One arginine on a helix of the target, a DUF86 domain-containing protein from Microbacteriaceae, meets both chains of the starting antibody Fv, with acidic, aliphatic and aromatic side chains gathered around it. Every structure here is computed, and every verdict on binding rests on a prediction of the interface, not on a measurement.

The target sequence is: MISSPDRAERWLADLDAALTASAELVSRGREAFDGDPALPLAFEALANRVGDLSKRLVAYDGQRFHEVEFSLAAKNRDFVVHHYDRLDRETLWQTVTRSFPLLHSLVQRHRVAP

The starting antibody is: VH: QVQLQESGPGLVKPSETLSLTCTVSGGSIDISYVSWGWIRQPPGKGLEWIGSITYYGSTEYNPSLKSRVTISVDTSKNQFSLKMNSMTAADTAVYYCARIVIEFNKDILVINPDYLDYWGQGTLVTVSS VL: QSALTQPPSVSGAPGQRVAISCTGSSANIGGGNGVHWYQQLPRTAPKLLIYGNSNRPSGVPDRFSGSQSGTSASLVITGLQPEDEADYFCQSYDSRLLALVFGTGTKVTVL

Predicted starting complex, target first:
């Protein structure tokens, strides 16, 4: 008997898709990030979506999704570039180039071993 | 206390693949807040980070080497490994494995700091015909 | 060309103070990334000496201190001892290179 898709599995699939899209944009490189104003906005939108999905996973099953990357990603949902200085841009760049790959690997692990 | 030990061949022919393994003892490789890295040092020269891996398989590679490097982890053997393709004489170096401490910001998903708190003793790899 | 530049050598007599600079950029030290220092004694692996700009791991003597300002960092050794003769490397993360980067290295000689 095939049951309805688990809500966590749907959110994990959506999270995988968002993190995949982020990785594709990262592959365009730092100079594209510096020169195309659309890229920081796209990364901000992706960070907000990743955070919303992570918050849903933690609220749904905090025992299963206990890794700190999920709860910290949820805090990133308000990650909006409110400051007009280099540090906010550097923080966004490091988040998408370093932190999102860590979370992405965890998401893939959770999809294989529920 | 954690100890790391490199193992693998000390001599590699040009164009062939280097394969090294790091065995972790005195502690588990399956721990949070660290990654497991490879660093090399050509004779008489400085240090170059090659890449690193977490216990759950997330990798980070030096982009200057990424096209020919693969790092993998086997938690059941408490080991992680390096493969580097297309070796040349310029790749002759002492290769170290190391534990890299990863700390997240308390409020957001940002990595800071990352430093290497335990190193293996190193293994010389010579690329020679 | 290295992302982190150090003087090739410094020297001092026993008991003196030496300082080792590590010069970076806004992509590494100046971007808020921490600076870490390693001591490499002859024919040995590097050993962590300072992390997070100024923190000493357990077992590192307090004559070693670190600091960071702007795009640069400094390691200071006071009360220089013969056993401090070694190579010293700074290290940080560079967000443009997407790599952990090490300094060019400084040989400390005790006269």
């Amino acid at each position: 008997m095939i049951s309805s898709p688990d809500r966590a599995e749907r959110w994990l699939a959506d999270l995988d898709a968002a993190l995949t899209a982020s990785a594709e944009l990262v592959s365009r490189g730092r100079e594209a990030f510096d020169g195309d104003p659309a890229l920081p906005l796209a990364f901000e939108a992706l960070a907000n979506r990743v955070g919303d999905l992570s918050k849903r996973l933690v609220a749904y099953d905090g025992q299963r999704f206990h890794e700190v990357e999920f709860s910290l990603a949820a805090k990133n949902r308000d990650f909006v570039v409110h400051h007009y200085d280099r540090l906010d841009r550097e923080t966004l760049w490091q988040t998408v180039t370093r932190s999102f790959p860590l979370l992405h690997s965890l998401v893939q692990r959770h999809r294989v071993a529920p | 206390q954690v100890q790391l030990q490199e193992s693998g061949p000390g001599l590699v022919k040009p164009s062939e693949t280097l394969s090294l393994t790091c065995t972790v003892s005195g502690g588990s490789i399956d721990i949070s807040y660290v990654s497991w890295g490879w660093i090399r040092q050509p004779p008489g020269k400085g240090l170059e980070w090659i890449g690193s891996i977490t216990y759950y398989g997330s990798t980070e590679y030096n982009p200057s080497l990424k096209s020919r490097v693969t790092i993998s982890v086997d938690t059941s053997k408490n080991q992680f490994s390096l493969k580097m393709n297309s070796m040349t004489a310029a790749d002759t170096a002492v290769y170290y494995c190391a534990r890299i401490v990863i700390e997240f910001n308390k409020d957001i998903l940002v990595i800071n700091p990352d430093y290497l708190d335990y190193w293996g003793q190193g293994t010389l790899v010579t690329v020679s015909s | 060309q290295s992302a982190l530049t150090q003087p090739p050598s410094v020297s001092g007599a026993p008991g003196q103070r030496v300082a080792i600079s590590c010069t970076g950029s806004s992509a590494n030290i100046g971007g808020g990334n921490g600076v870490h220092w390693y001591q490499q004694l002859p024919r040995t692996a590097p050993k962590l000496l300072i992390y997070g700009n100024s923190n000493r791991p357990s077992g590192v003597p307090d004559r070693f201190s670190g600091s960071q300002s702007g795009t640069s960092a400094s390691l200071v050794i006071t009360g220089l001892q013969p056993e401090d003769e070694a190579d010293y490397f700074c290290q940080s993360y560079d967000s443009r290179l997407l790599a952990l980067v090490f300094g060019t290295g400084t040989k400390v000689t005790v006269l």

That arginine is R98. Target residues have no prefix, while H: and L: mark the antibody's heavy and light chains, each numbered sequentially. Each mutant is built on and compared with the template, the best design so far.

What does H:F104K/H:K106E/L:R96N do? H:F104 rests against V68, E69, L72 and L102, the H:K106 backbone hydrogen-bonds to K75, and L:R96 pairs with D34 while lying against R30. By the model, this mutant is far less likely to bind. No reliable pose emerges. Putting lysine in a largely hydrophobic patch is a plausible cause, though the changes cannot be separated.

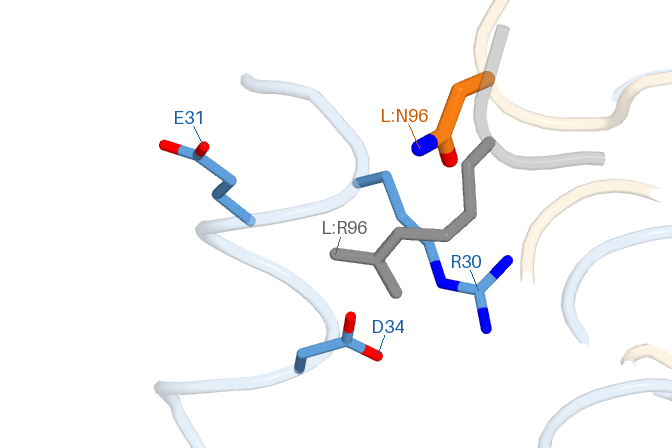
L:R96N is shown near R30, E31 and D34, with the old side chain gray, the new one orange and target residues blue. Each close-up shows one of several predicted models, with close polar atoms joined by dashes; only those that persist from model to model count as bonds in the text.

How does H:Y33G/H:T54Y/H:D107L fare? H:Y33 leans on V68, H:T54 grazes L102, and H:D107 brushes L72 and K75. Predicted binding becomes much less likely, and the antibody finds no settled position. Glycine gives up a ring while tyrosine adds bulk elsewhere, and either could disturb the fit.

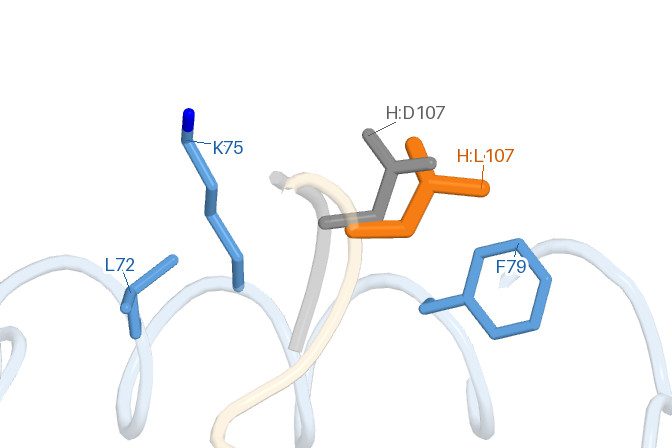
H:D107L is shown with L72, K75 and F79.

What about H:N105P/H:I111P/L:Y93F? H:N105 skims L72, H:I111 lies against R98 and L102, and L:Y93 also touches R98. The model finds the mutant far less likely to bind and cannot place it with confidence. Proline restricts the backbone and removes its NH, so the prolines may distort CDR-H3.

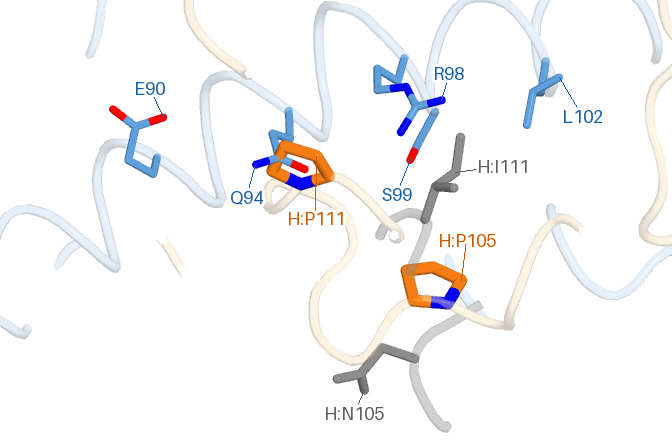
H:I111P and H:N105P are laid onto the template's pose near Q94, R98, S99 and L102.

Where does H:S58D/H:I108Y/H:I111L lead? H:S58 hydrogen-bonds to S105 and the P101 backbone and touches L102. H:I108 brushes L72, N76 and T91, and H:I111 meets R98 and L102. The modelled chance of binding falls sharply, with no dependable pose. Aspartate may sit poorly beside a backbone carbonyl, but the other changes could equally be responsible.

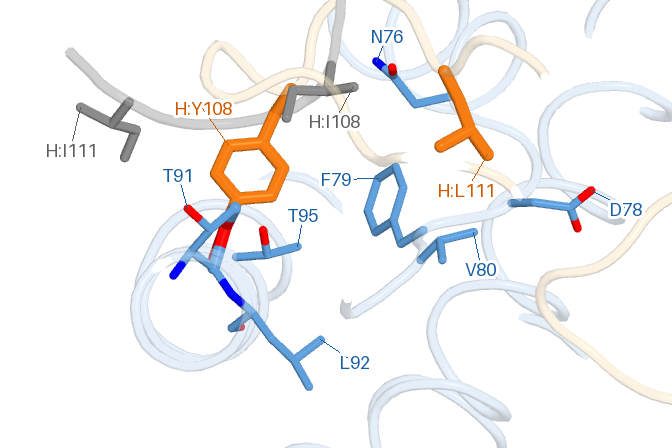
H:I108Y and H:I111L are shown near N76, F79, T91 and T95.

What happens with H:I108L alone? This CDR-H3 isoleucine only grazes L72, N76 and T91. The mutant is far less likely to bind, by the model, and has no convincing pose. Such light contacts do not explain the loss. Perhaps the branch close to isoleucine's backbone helps shape the loop.

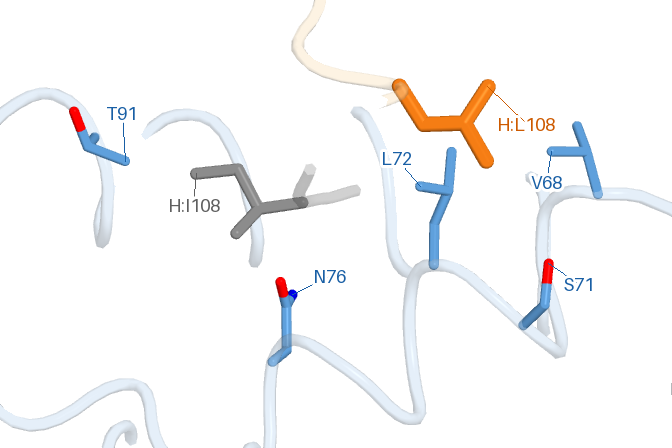
H:I108L is laid onto the template's pose near L72, N76 and T91.

And H:L109I, next door? The leucine nestles among E69, L72, A73 and S99, and its backbone hydrogen-bonds to N76 and S99. Binding is predicted to be much less likely, and no firm pose remains. Branching nearer the backbone may crowd those hydrogen bonds or fill the pocket poorly.

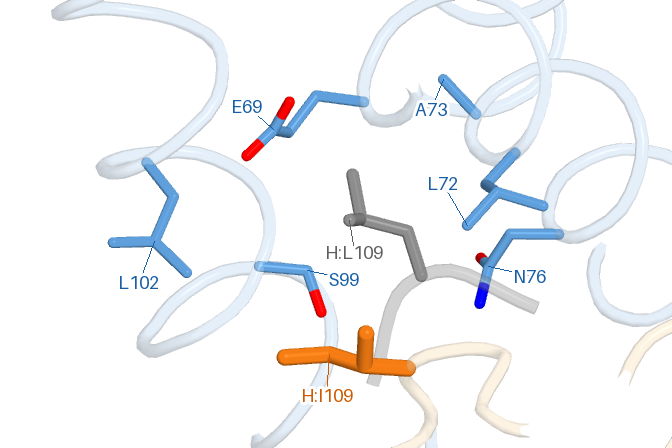
H:L109I is shown among E69, L72, A73, N76 and S99.

What comes of H:E60W/H:I111Q/H:D114A? H:E60 and H:D114 form salt bridges with R98, and H:I111 lies against R98 and L102. By the model, the mutant is far less likely to bind. Its placement is uncertain. Removing both acids and a hydrophobic neighbour probably leaves R98 poorly matched, although no one change can be blamed.

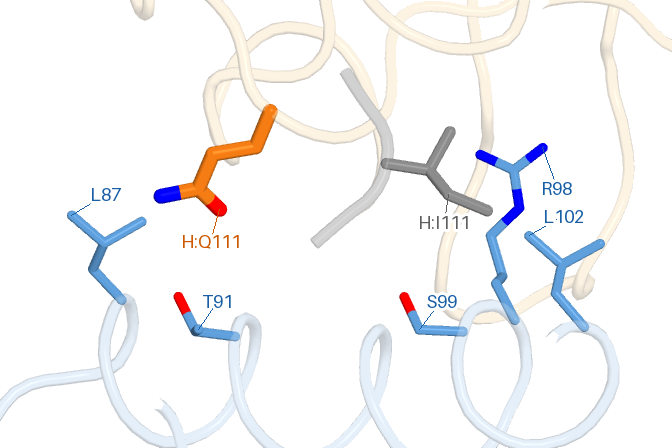
H:I111Q is laid onto the template's pose near R98, S99 and L102.

How does the model treat H:F104I? The phenylalanine spans V68, E69, L72 and L102. This mutant comes out much less likely to bind. Isoleucine keeps no steady contact, and H:I111 loses its packing on R98. Hydrophobic character alone seems insufficient here, and the ring's reach may help seat the whole loop.

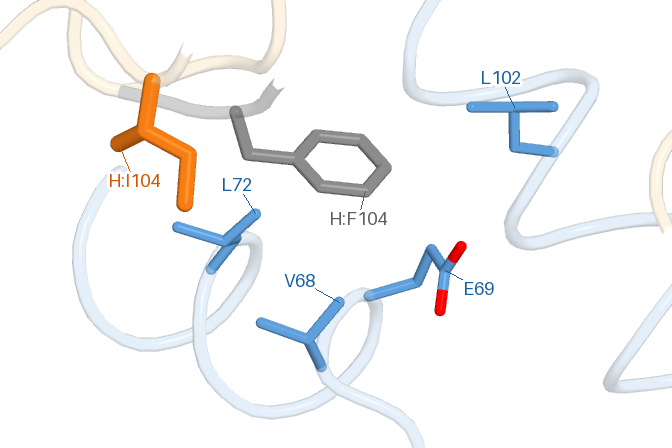
H:F104I is shown with V68, E69, L72 and L102.

What does L:R96Y do? This CDR-L3 arginine forms a salt bridge with D34 and lies against R30, another positive charge. The mutant is more likely to bind, by the model, and becomes the template. Tyrosine still rests on R30 and hydrogen-bonds to D34, so it probably relieves repulsion while preserving contact.

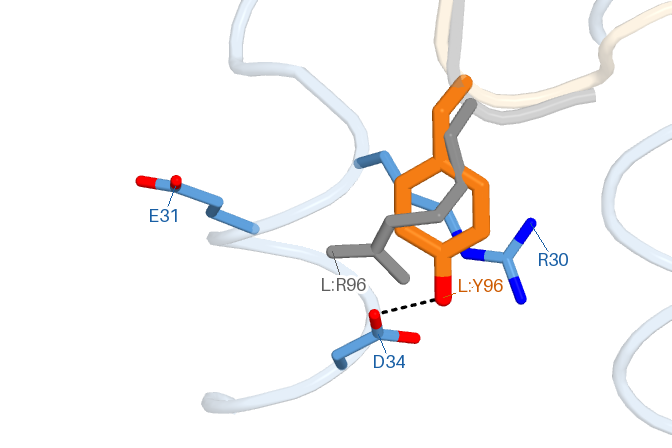
L:R96Y is shown with R30, E31 and D34.

What follows from H:E60Q? The CDR-H2 glutamate pairs with R98. Predicted binding is about as likely as before, and the template stays. Glutamine makes no steady contact, so this salt bridge appears dispensable, perhaps because H:D114 also offers R98 a negative charge.

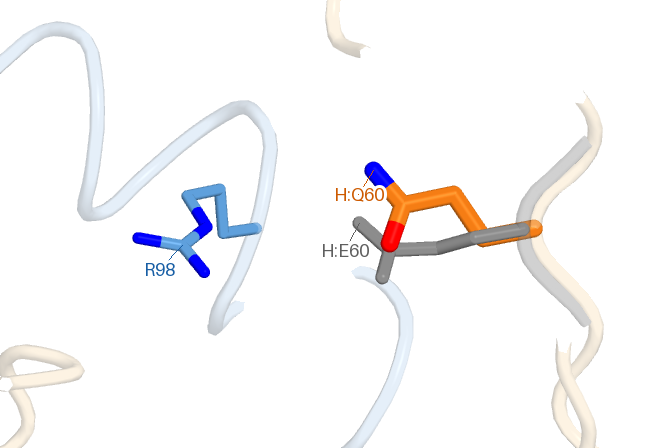
H:E60Q is shown with R98.

How about L:L100F? This CDR-L3 leucine has no lasting contact with the target. The model rates the mutant more likely to bind, and the change is carried forward. The new ring only brushes R98, but H:L109 gains packing on the target's F100 and the H:I111 backbone bonds to Q94. Meanwhile H:Y33 leaves V68, and L:N33 loses its hydrogen bond to Q94. The benefit may be indirect, through a shift in how the loops sit.

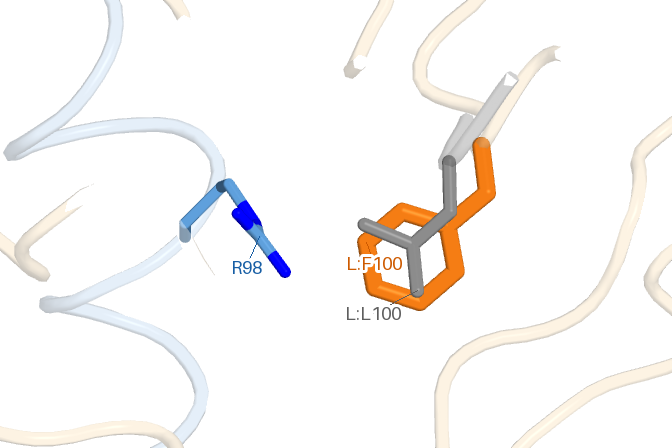
L:L100F is shown with R98.

What does the reversal L:Y96R do in this template? The tyrosine lies on R30 and hydrogen-bonds to D34. Binding becomes less likely, by the model, so tyrosine stays. Arginine restores the D34 salt bridge but again brings like charges together. L:N33 regains its bond to Q94, while L:S95 loses one to R30. Repulsion from R30 again seems to outweigh the salt bridge.

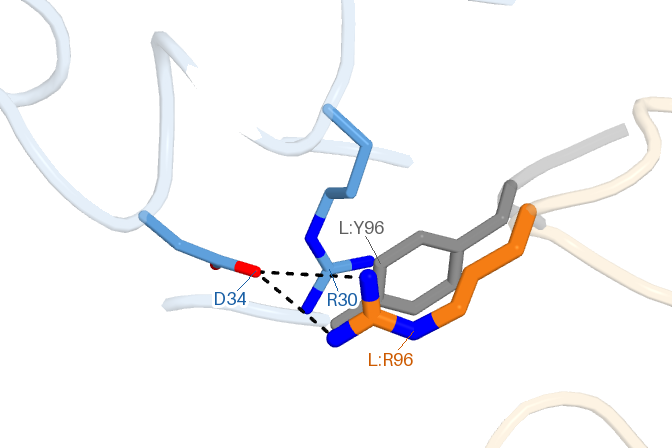
L:Y96R is shown with R30 and D34.

Where does H:I108V lead? The isoleucine now brushes L72, N76, F79 and T91. The modelled likelihood of binding hardly moves, and the change is not kept. Valine grazes only L72, and H:D107 gains a salt bridge with K75. Valine shares isoleucine's early branch, which leucine lacks, so shape may matter more than contact, though leucine was tried in an earlier template.

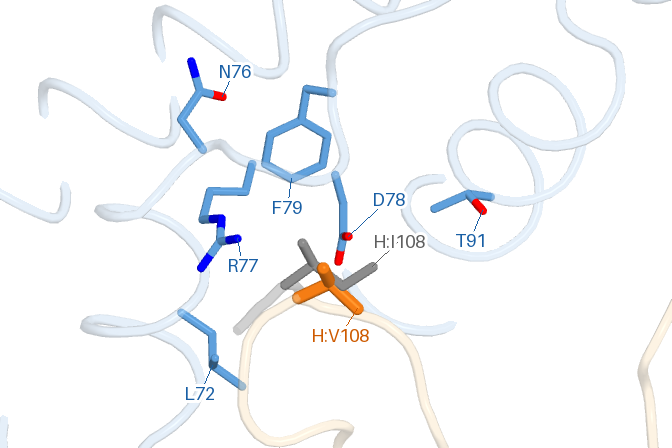
H:I108V is shown near L72, N76, F79 and T91.

What happens with H:I31S/H:Y55I/H:L109F? H:I31 has no steady contact, and H:Y55 now only skims R109. H:L109 sits among E69, L72, A73, N76, T95, S99 and F100, with backbone bonds to N76, T95 and S99. This mutant is more likely to bind, by the model, and becomes the template. Phenylalanine keeps that packing and reaches L103, losing the N76 backbone bond, while H:S31 and H:I55 make no steady contact. H:Y33 picks up V68 and E69, H:Y56 loses its bond to E69, and both H:Y56 and H:S58 stop packing on L102. A fuller pocket is a plausible reason, but no mutant isolates it.

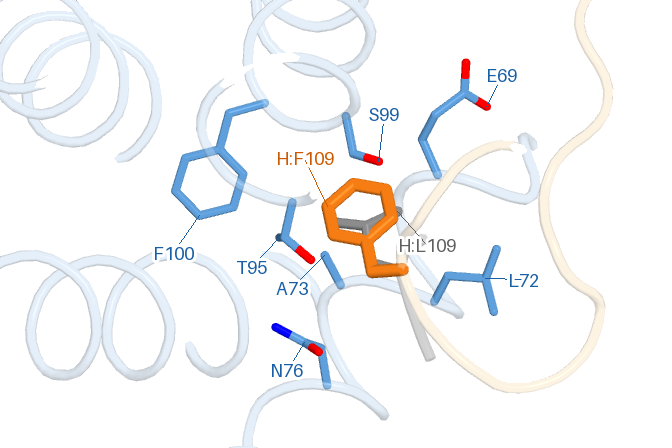
H:L109F is shown among E69, L72, A73, N76, T95, S99 and F100.

What about H:E60Y/H:F109Y/L:Y96E? H:E60 pairs with R98, H:F109 fills the pocket reaching to L103, and L:Y96 rests on R30. The model makes binding far less likely and gives no trustworthy pose. The template stands. A buried hydroxyl at H:109 or a glutamate near D34 could be costly, but their effects are entangled with the H:60 change.

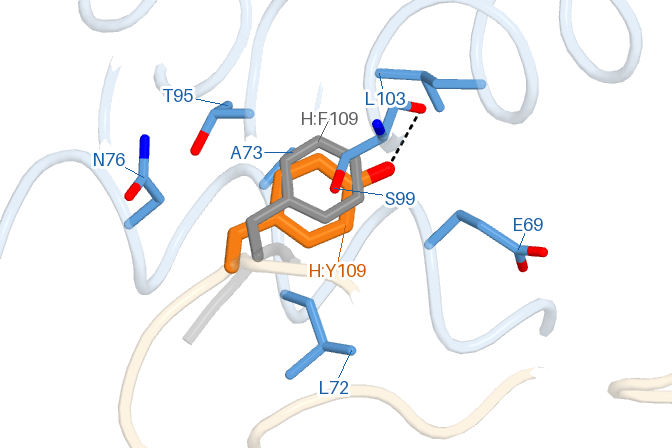
H:F109Y is shown among E69, L72, A73, S99 and L103.

How does H:S58T/H:F104L/L:S95H fare? H:S58 now only grazes P101 and S105, H:F104 covers V68, E69, L72, S99 and L102, and L:S95 hydrogen-bonds to E90 and the W93 backbone region through its own backbone. The mutant is less likely to bind, by the model, and is set aside. Threonine bonds to P101 and S105 and packs on P101 and L102, histidine trades E90 for Q94, and leucine holds only E69 and L72. Several neighbours gain contacts, while L:N33 loses Q94. The smaller footprint at H:104 may outweigh the gains, consistent with H:F104I.

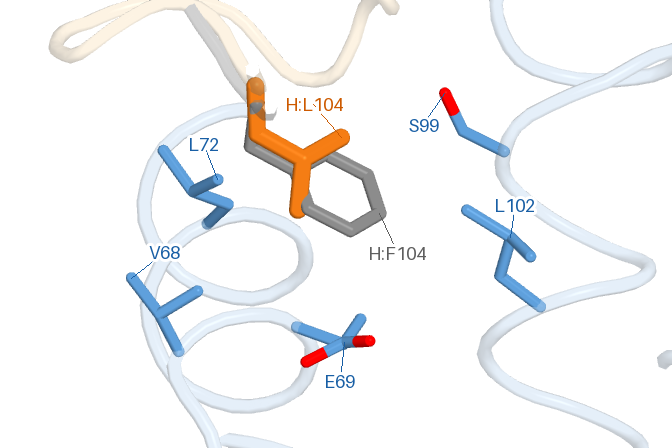
H:F104L is shown with V68, E69, L72, S99 and L102.

The best design carries H:I31S/H:Y55I/H:L109F/L:R96Y/L:L100F. By the model, it is far more likely to bind than the start, and its interface is confidently predicted.

Its sequence is: VH: QVQLQESGPGLVKPSETLSLTCTVSGGSIDSSYVSWGWIRQPPGKGLEWIGSITIYGSTEYNPSLKSRVTISVDTSKNQFSLKMNSMTAADTAVYYCARIVIEFNKDIFVINPDYLDYWGQGTLVTVSS VL: QSALTQPPSVSGAPGQRVAISCTGSSANIGGGNGVHWYQQLPRTAPKLLIYGNSNRPSGVPDRFSGSQSGTSASLVITGLQPEDEADYFCQSYDSYLLAFVFGTGTKVTVL

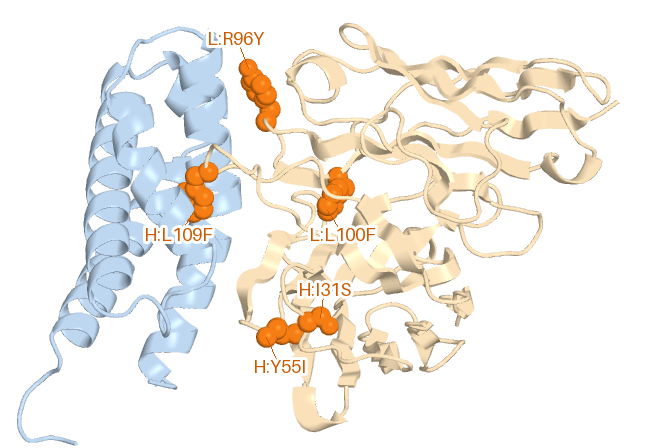
The whole final complex is shown with the target pale blue, the antibody pale orange and the side chains that differ from the start as orange spheres.

The predictions favor a hydrophobic centre supplied by CDR-H3: phenylalanine at H:104 across V68, E69, L72 and L102, and leucine or, as in the best design, phenylalanine at H:109 in the pocket lined by A73, S99, F100 and L103. They disfavor isoleucine at either position. At H:108 they accept isoleucine or valine, while leucine fares badly.

Around R98, the best design keeps H:I111 and L:Y93 for packing and H:D114 for charge, though none is tested alone, and the H:E60 charge appears optional. In the light chain, the model prefers phenylalanine at L:100 and a neutral tyrosine at L:96, where a positive charge beside R30 is best avoided even if it can pair with D34.